# Nanobody replacements against a Streptomyces immunity protein

Target, immunity protein 8 of a Streptomyces polymorphic toxin system: MEKVTVPAGLKSALSEKFGGVGDPEFLLSEISLAGDTENLTLSMHVTVALGSERREKWLLRLELSGGDAEAALPHAPAETYNWLALMVQANVIEWWHTRNTAPNIPEPPRRIG

Starting nanobody (VHH): EVQLLESGGGEVQPGGSLRLSCAASGFTSSPIFESWYRQAPGKQREWVSVIYGSGSTKYAESVKGRFTISRDNAKNTLYLQMSSLRAEDTAVYYCARVDAGDGRNVYGSWGQGTLVTVKP

Computed backbone of the complex, before any changes:
């Protein structure tokens, strides 16, 4: 699996979606892409803020295929980065509810902190 | 107040079919995606199928070719057509949806579940 440069526009869109207030609040770090133009894995650390005193850190790997993979590439239209960031956020919320899988998270994430 | 209400569960023989429905009320936006999950006795809840706002669909490998997800926008109702049912499909089935809400963040909504029992 080859590393792929994360487009600056995608990083910006993800930071914007995950930098807000929520309950719980989700914060992203260590964002990376790997794979090919048809199948990409978006890896990230998700810090879950559980009120003012508790945090958990998890390793999430989202699988992107077809149009979702194309949306993560450097030449994708800028509006697709915003849509992809919303889709990532949606997967994080569904993962957090199940503590298991989500549409683009086929294997349960692992807690790392 | 938003609400998701599943229906259509029941008992069925192996090889049989059921259609699950998930009626949505109180929502004022279009979903980013809508999903079905299931939870078998003693197991964690797992994703089964998704339909995205675009109409694209995906399925867990264990149900591909047997289950079909669809949506009726006029009725604001999500469906799961289940065919060729097997004992391992026995579970409580939940619908869920994620919406963009009023802000820049998204929120998730889940139903209470409907039981599907496939007799051995």
């Amino acid at each position: 699996m080859e590393k792929v440069t994360v487009p600056a526009g995608l990083k910006s869109a993800l930071s914007e979606k995950f930098g807000g207030v929520g309950d719980p609040e989700f914060l992203l770090s260590e964002i990376s892409l790997a794979g090919d133009t048809e199948n990409l894995t978006l890896s990230m650390h998700v810090t879950v803020a559980l009120g003012s005193e508790r945090r958990e850190k998890w390793l999430l790997r989202l699988e992107l295929s077809g149009g979702d993979a194309e949306a993560a590439l450097p030449h994708a239209p800028a509006e697709t980065y915003n849509w992809l960031a919303l889709m990532v956020q949606a997967n994080v919320i569904e993962w957090w509810h199940t503590r298991n899988t989500a549409p683009n998270i086929p294997e349960p994430p692992r807690r790392i902190g | 107040e938003v609400q998701l209400l599943e229906s259509g569960g029941g008992e069925v023989q192996p090889g049989g079919s059921l259609r699950l429905s998930c009626a949505a009320s109180g929502f004022t936006s279009s979903p980013i995606f809508e999903s079905w999950y299931r939870q078998a006795p003693g197991k964690q809840r797992e994703w089964v199928s998704v339909i995205y706002g675009s109409g694209s669909t995906k399925y867990a490998e264990s149900v591909k070719g047997r289950f079909t997800i669809s949506r009726d926008n006029a009725k604001n109702t999500l469906y799961l057509q289940m065919s060729s049912l097997r004992a391992e499909d026995t579970a409580v089935y939940y619908c869920a949806r994620v919406d963009a809400g009023d802000g820049r963040n998204v929120y998730g909504s889940w139903g209470q579940g409907t039981l599907v029992t496939v007799k051995p």

The site centres on the target's helical stretch from Trp83 to Thr98 and the following loop through Asn104. Acidic Glu94 lies there beside nonpolar Ala90 and Ile93. The binder meets this surface with its framework and three variable loops, CDR1 to CDR3. Numbering is sequential along each chain, not by an antibody scheme.

Every structure and effect described here comes from a computer model's assessment of the interface, not from measurement. Each candidate is made from and compared with the template, the best design so far, which changes only where stated.

## Ile32Met and Ser35Ile

In CDR1, Ile32 touches target Leu86 and Ser35 hydrogen-bonds to target Glu94. What happens with methionine and isoleucine?

Prediction: A large predicted loss, with no reliable pose. Isoleucine lacks serine's hydroxyl, so a missing hydrogen bond may contribute.

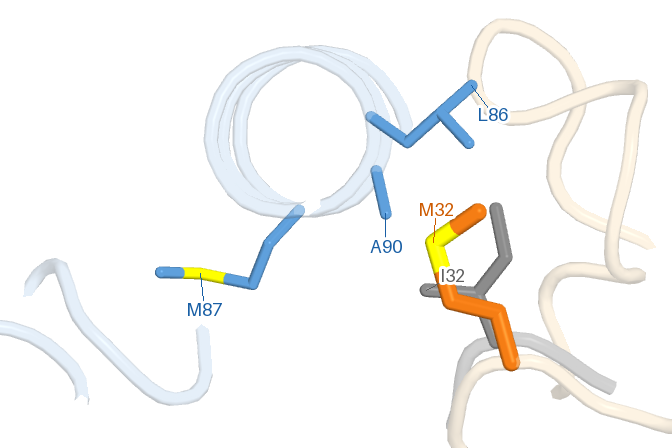
Ile32Met overlaid on the template's pose near target Leu86 and Ala90, with the old side chain gray, the new orange and target residues blue. Throughout, dashed lines are the polar contacts of just the one model drawn; the text counts only contacts that most of the models share.

## Ile32Val and Arg104Gln

Ile32 rests on target Leu86, while CDR3's Arg104 grazes target Glu16, Lys17 and Gln89. How do valine and glutamine fare?

Prediction: This candidate is predicted to bind better and becomes the template. Val32 contacts target Leu86 and Ala90, and Gln104 settles against target Glu16. Removing a positive charge near target Lys17 may help, though neither replacement is tested alone.

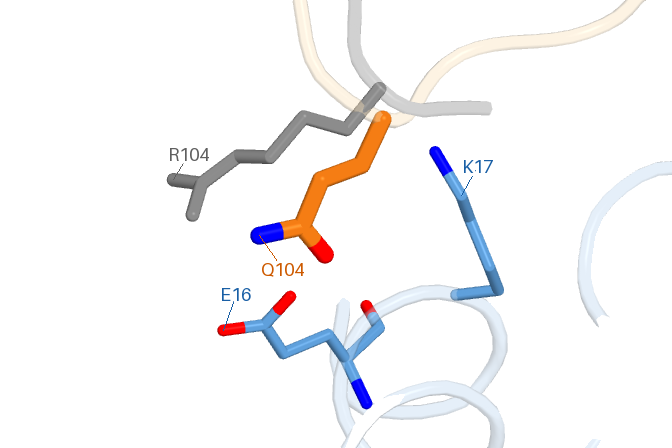
Arg104Gln beside target Glu16 and Lys17.

## Phe33Met and Gly108Leu

CDR1's Phe33 contacts target Ala90, Asn91, Glu94 and Pro103; CDR3's Gly108 scarcely reaches target Ile93. What do methionine and leucine change?

Prediction: The pair comes out ahead in the prediction and is carried forward. Met33 keeps the same partners, while Leu108 covers target Ile93, Glu94 and His97, plausibly filling space that glycine leaves empty. Gln104 gains a backbone hydrogen bond to target Gln89, and Val32 loses target Ala90.

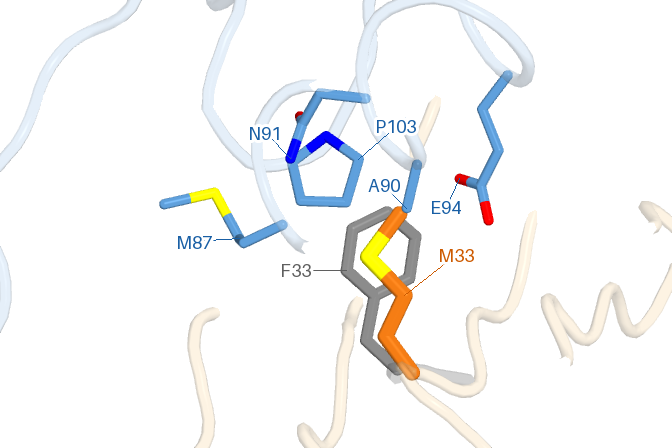
Phe33Met among target Ala90, Asn91, Glu94 and Pro103.

## Met33Tyr and Gln104Arg

Met33 sits between the target's helix and Pro103; Gln104 hydrogen-bonds with target Glu16 and Gln89. What if they become tyrosine and arginine?

Prediction: Binding is far less likely, by the model, and no dependable pose emerges. A rigid ring may fit less easily than flexible methionine, but arginine could also be responsible.

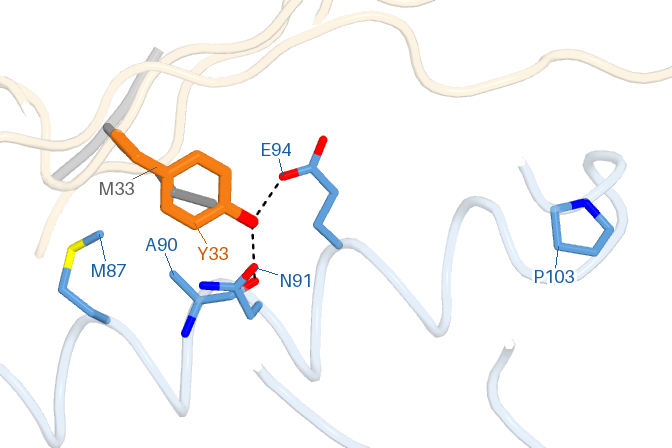
Met33Tyr near target Ala90, Glu94 and Pro103.

## Met33Phe and Gln104Arg

With Met33 against the target's helix and Gln104 against target Glu16, what does restoring phenylalanine and arginine do?

Prediction: The candidate underperforms heavily in silico. Phe33 lacks the contact with target Asn91. Arg104 keeps the hydrogen bonds and adds target Lys17 and Gly19, while Val32 reaches target Trp83. Repulsion between arginine and that lysine may offset the added contact.

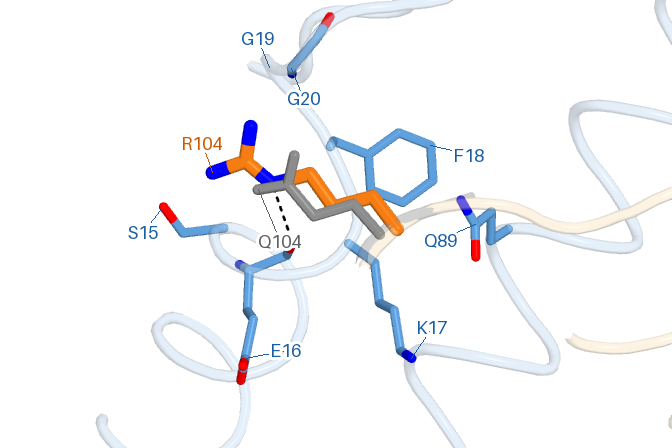
Gln104Arg beside target Glu16, Lys17, Gly19 and Gln89.

## Ser35Gly and Leu108Arg

Ser35 hydrogen-bonds to target Glu94, and Leu108 lies across target Ile93, Glu94 and His97. How do glycine and arginine compare?

Prediction: Predicted binding is much worse. Arg108 forms a salt bridge with target Glu94 but leaves the other two partners, Gly35 makes no lasting contact, and contacts shift elsewhere. The charge pair apparently cannot repay the lost packing and hydroxyl.

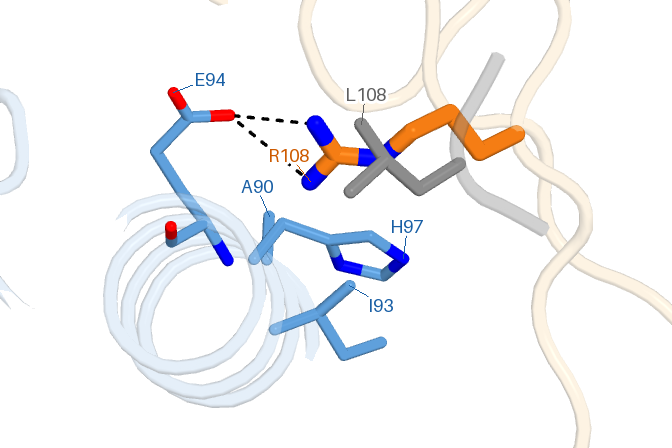
Leu108Arg near target Ile93, Glu94 and His97.

## Gln104Arg and Leu108Tyr

Gln104 meets target Glu16 and Gln89, and Leu108 covers the patch around target Ile93. What follows from arginine and tyrosine?

Prediction: A predicted loss. Arg104 again touches target Lys17, Tyr108 misses target Ile93, and binder Val98 loses target Glu94. Like charges and poorer nonpolar packing could both matter.

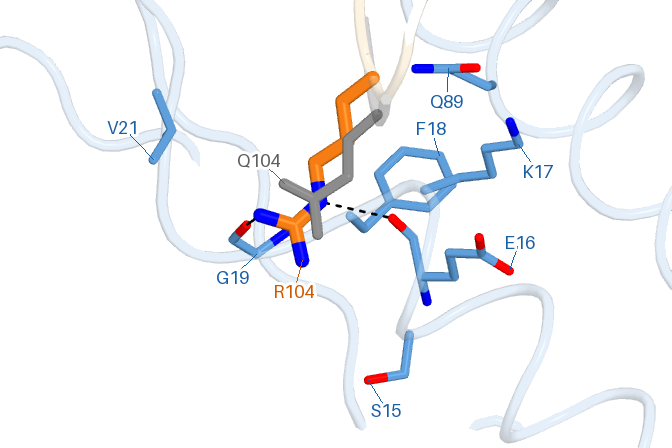
Gln104Arg with target Glu16, Lys17 and Gln89.

## Tyr52His and Val98Ile

CDR2's Tyr52 lies against target Trp83 and Met87 and hydrogen-bonds to target Asn104; CDR3's Val98 contacts target Ala90 and Glu94. What about histidine and isoleucine?

Prediction: They come out far behind in the prediction, without a trustworthy pose. Histidine may not span tyrosine's partners, or isoleucine may crowd the helix.

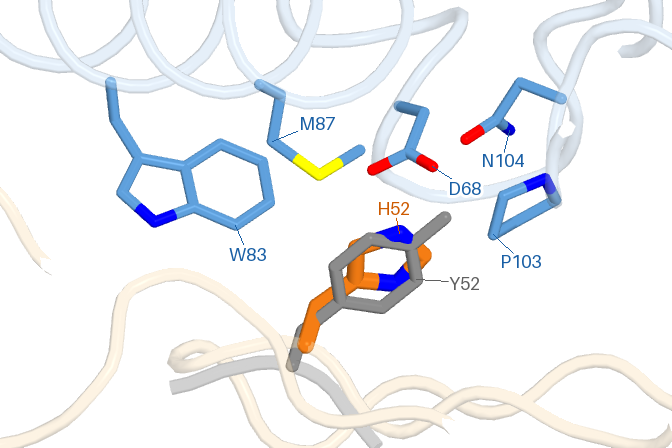
Tyr52His near target Trp83, Met87 and Asn104.

## Val32Trp and Met33Asn

Val32 touches target Leu86, and Met33 reaches from target Ala90 to Pro103. How does CDR1 respond to tryptophan and asparagine?

Prediction: The model finds binding much less likely and cannot place the binder reliably. Extra bulk at 32 or lost nonpolar surface at 33 might explain it.

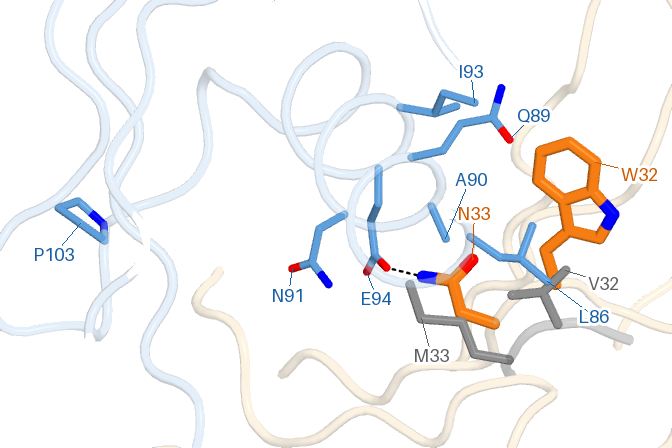
Val32Trp and Met33Asn near target Leu86, Ala90 and Glu94.

## Pro31Ala and Met33Tyr

CDR1's Pro31 has no consistent partner, whereas Met33 lies against the target's helix. What do alanine and tyrosine bring?

Prediction: The predicted loss is large and the pose uncertain. Tyr33 again falls under suspicion, although removing proline could also loosen the loop.

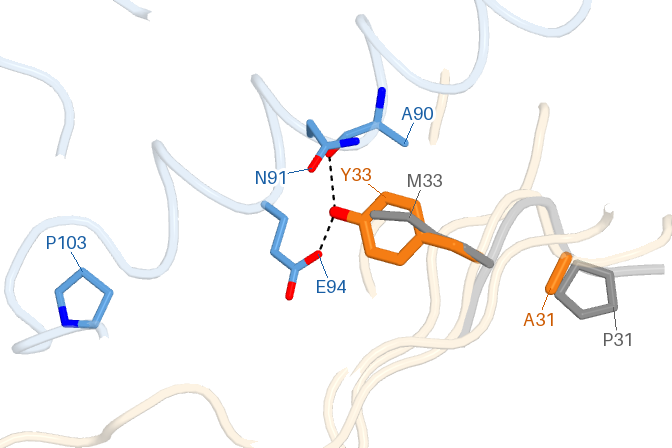
Pro31Ala and Met33Tyr with target Ala90, Glu94 and Pro103.

## Tyr52Trp and Leu108Ile

Tyr52 links target Trp83, Met87 and Asn104; Leu108 covers target Ile93, Glu94 and His97. How do the related tryptophan and isoleucine perform?

Prediction: They underperform badly in silico, with no settled pose. Both keep the general chemistry, suggesting that shape or tyrosine's hydroxyl matters.

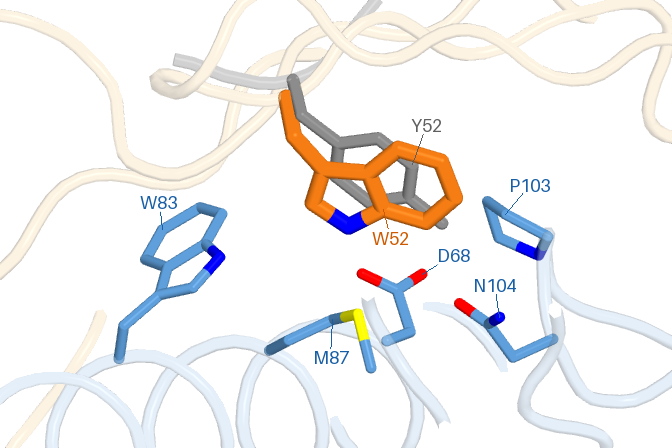
Tyr52Trp beside target Trp83, Met87 and Asn104.

## Ser35Gly and Tyr52Val

Ser35 and Tyr52 hydrogen-bond to target Glu94 and Asn104, respectively. What happens with glycine and valine?

Prediction: This candidate is predicted to bind far worse, and its placement is unresolved. Losing both hydroxyls and an aromatic ring is a plausible cause.

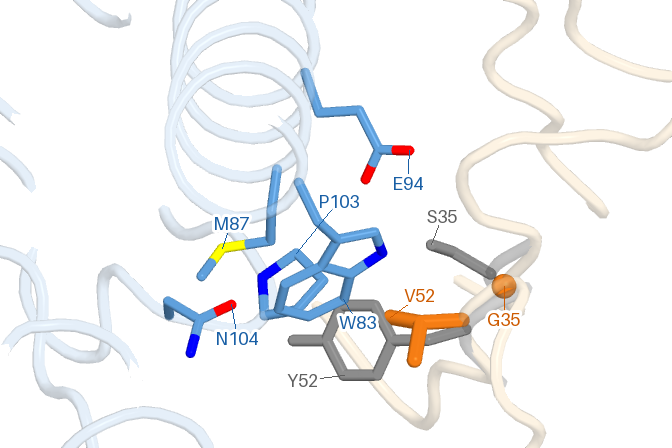
Ser35Gly and Tyr52Val overlaid on the template's pose near target Trp83, Glu94 and Asn104.

## Val98Phe and Ala100Val

In CDR3, Val98 touches target Ala90 and Glu94, and Ala100 touches target Leu86. What comes of enlarging them to phenylalanine and valine?

Prediction: A large predicted loss, although both keep their partners. Binder Asn105 and Val106 gain hydrogen bonds to target Gln89, but binder Gln44, Trp47 and Gln104 lose contacts. The bulk may lever the framework away from the target's loop.

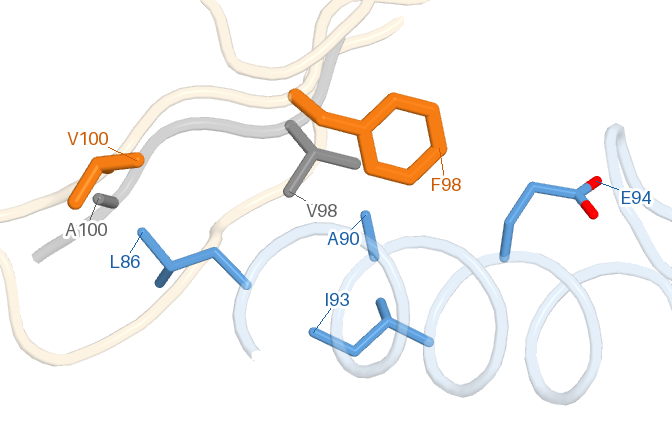
Val98Phe and Ala100Val near target Leu86, Ala90 and Glu94.

## Gly53Lys and Ser54Thr

Neither Gly53 nor Ser54 in CDR2 consistently touches the target. What do lysine and threonine do there?

Prediction: The candidate outperforms the template in silico and replaces it. Both new residues contact target Trp83, as does Val32. Lysine's carbon chain and threonine's methyl group probably suit that broad aromatic ring.

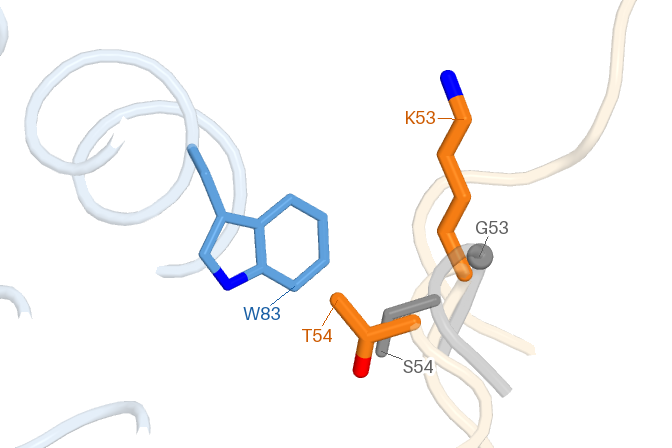
Gly53Lys and Ser54Thr beside target Trp83.

## Tyr52Val and Lys58Met

Tyr52 engages target Trp83, Met87 and Asn104; CDR2's Lys58 only brushes target Glu63, Ser65, Pro103 and Asn104. How do valine and methionine fare?

Prediction: By the model, binding is far less likely, with no convincing pose. Valine is probably too short to replace tyrosine, though Met58 may contribute.

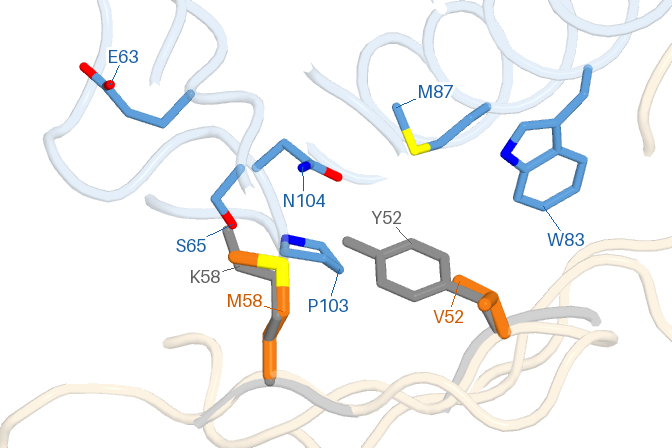
Tyr52Val and Lys58Met overlaid on the template's pose near target Glu63, Trp83 and Asn104.

## Tyr52Arg and Leu108Ile

Tyr52 leans on target Trp83 and Met87, and Leu108 on target Ile93, Glu94 and His97. What if they become arginine and isoleucine?

Prediction: The pair falls far behind in the prediction. Ile108 retains leucine's partners. Arg52 keeps the bond to target Asn104 and forms a salt bridge with target Asp68, but abandons tyrosine's packing. Met33 also loses target Glu94, and Lys53 loses target Trp83. Aromatic packing seems worth more here than a charge pair.

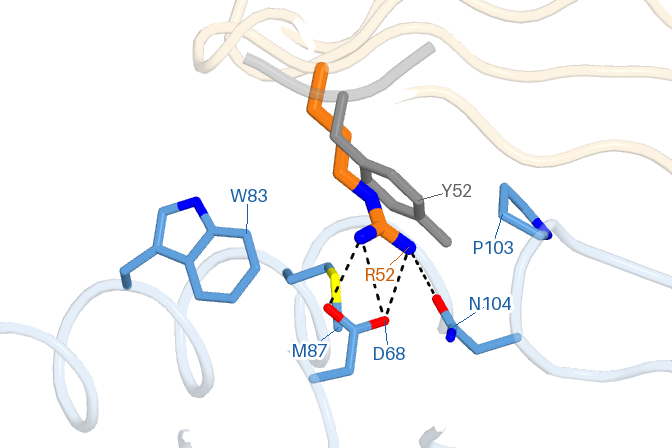
Tyr52Arg among target Asp68, Trp83, Met87 and Asn104.

## Val98Ile and Leu108Tyr

Val98 and Leu108 both border target Glu94. How does the site accommodate isoleucine and tyrosine?

Prediction: Modelled binding is much worse. Tyr108 keeps leucine's partners, Ile98 trades target Glu94 for Ile93, and binder Trp47 loses target Thr101. Added bulk may again displace the framework.

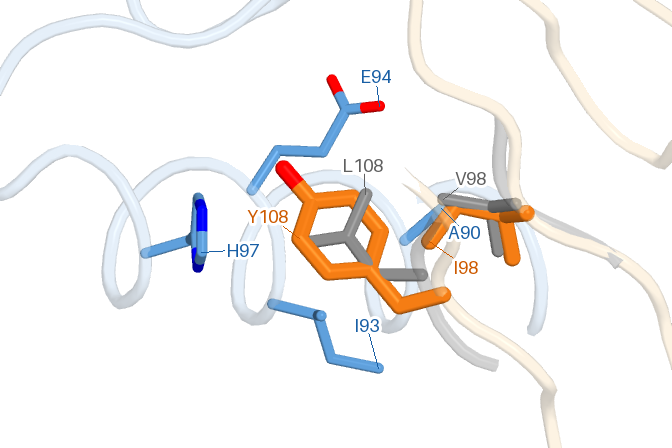
Val98Ile and Leu108Tyr near target Ala90, Ile93, Glu94 and His97.

## Tyr52Met and Lys58Thr

Tyr52 spans target Trp83, Met87 and Asn104, while Lys58 skims the site. What results from methionine and threonine?

Prediction: A steep predicted loss, with the pose left undetermined. Methionine offers neither ring nor hydroxyl, a likely cost, though Thr58's share is unknown.

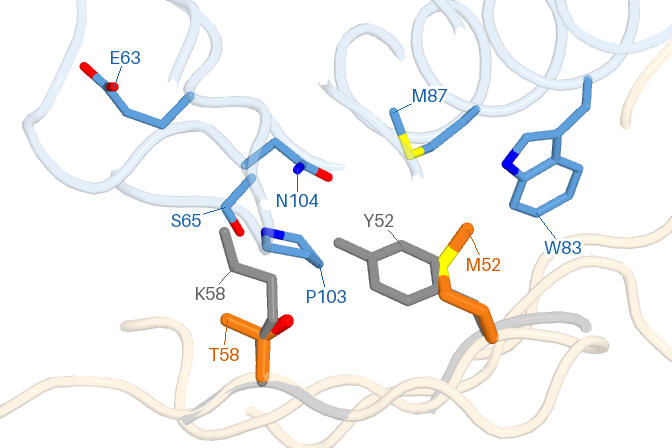
Tyr52Met and Lys58Thr overlaid on the template's pose near target Trp83, Met87 and Asn104.

## Met33Tyr and Gln104Pro

Met33 contacts target Ala90, Asn91, Glu94 and Pro103. Gln104 now touches target Glu16 and hydrogen-bonds with target Lys17 and Gln89. What do tyrosine and proline change?

Prediction: The candidate is predicted to bind far worse. Tyr33 adds hydrogen bonds to the target's helix, but Pro104 keeps only a backbone bond to target Gln89, and Tyr52 and Thr54 leave target Trp83. These losses may outweigh the new bonds.

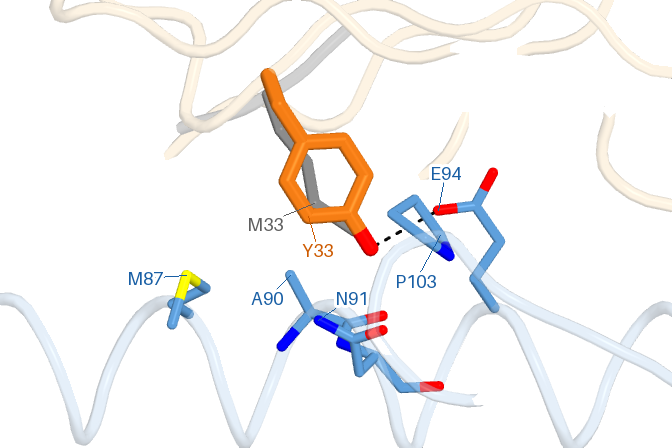
Met33Tyr among target Ala90, Asn91, Glu94 and Pro103.

## The resulting design

The best design carries Ile32Val, Phe33Met, Gly53Lys, Ser54Thr, Arg104Gln and Gly108Leu. It is predicted to bind far better than the start, with a confidently modelled interface.

Final sequence: EVQLLESGGGEVQPGGSLRLSCAASGFTSSPVMESWYRQAPGKQREWVSVIYKTGSTKYAESVKGRFTISRDNAKNTLYLQMSSLRAEDTAVYYCARVDAGDGQNVYLSWGQGTLVTVKP

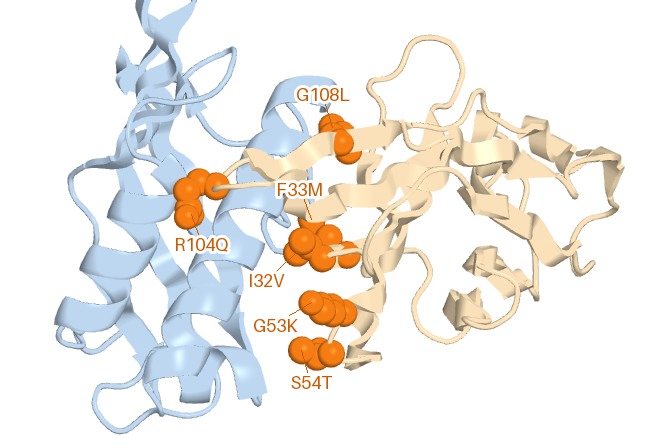
The final complex, with the target pale blue, the binder pale orange and changed side chains as orange spheres.

## What this target wants

The predictions favor moderately sized nonpolar side chains along the target's helix: binder Val32, Met33, Val98 and Leu108. Target Glu94 takes hydrogen bonds from the hydroxyls of binder Ser35 and Tyr37, while framework Gln44, Arg45 and Trp47 hold the target's loop. They also favor binder Tyr52, combining ring packing with a hydrogen bond, Lys53 and Thr54 against target Trp83, and neutral Gln104 beside target Glu16 and Lys17.

Because replacements come in pairs, individual preferences remain inferences. On the binder, the predictions argue against replacing Tyr52 or Ser35, enlarging Val98, putting rings at 33 or 108, placing arginine or proline at 104, and trading packing for a salt bridge.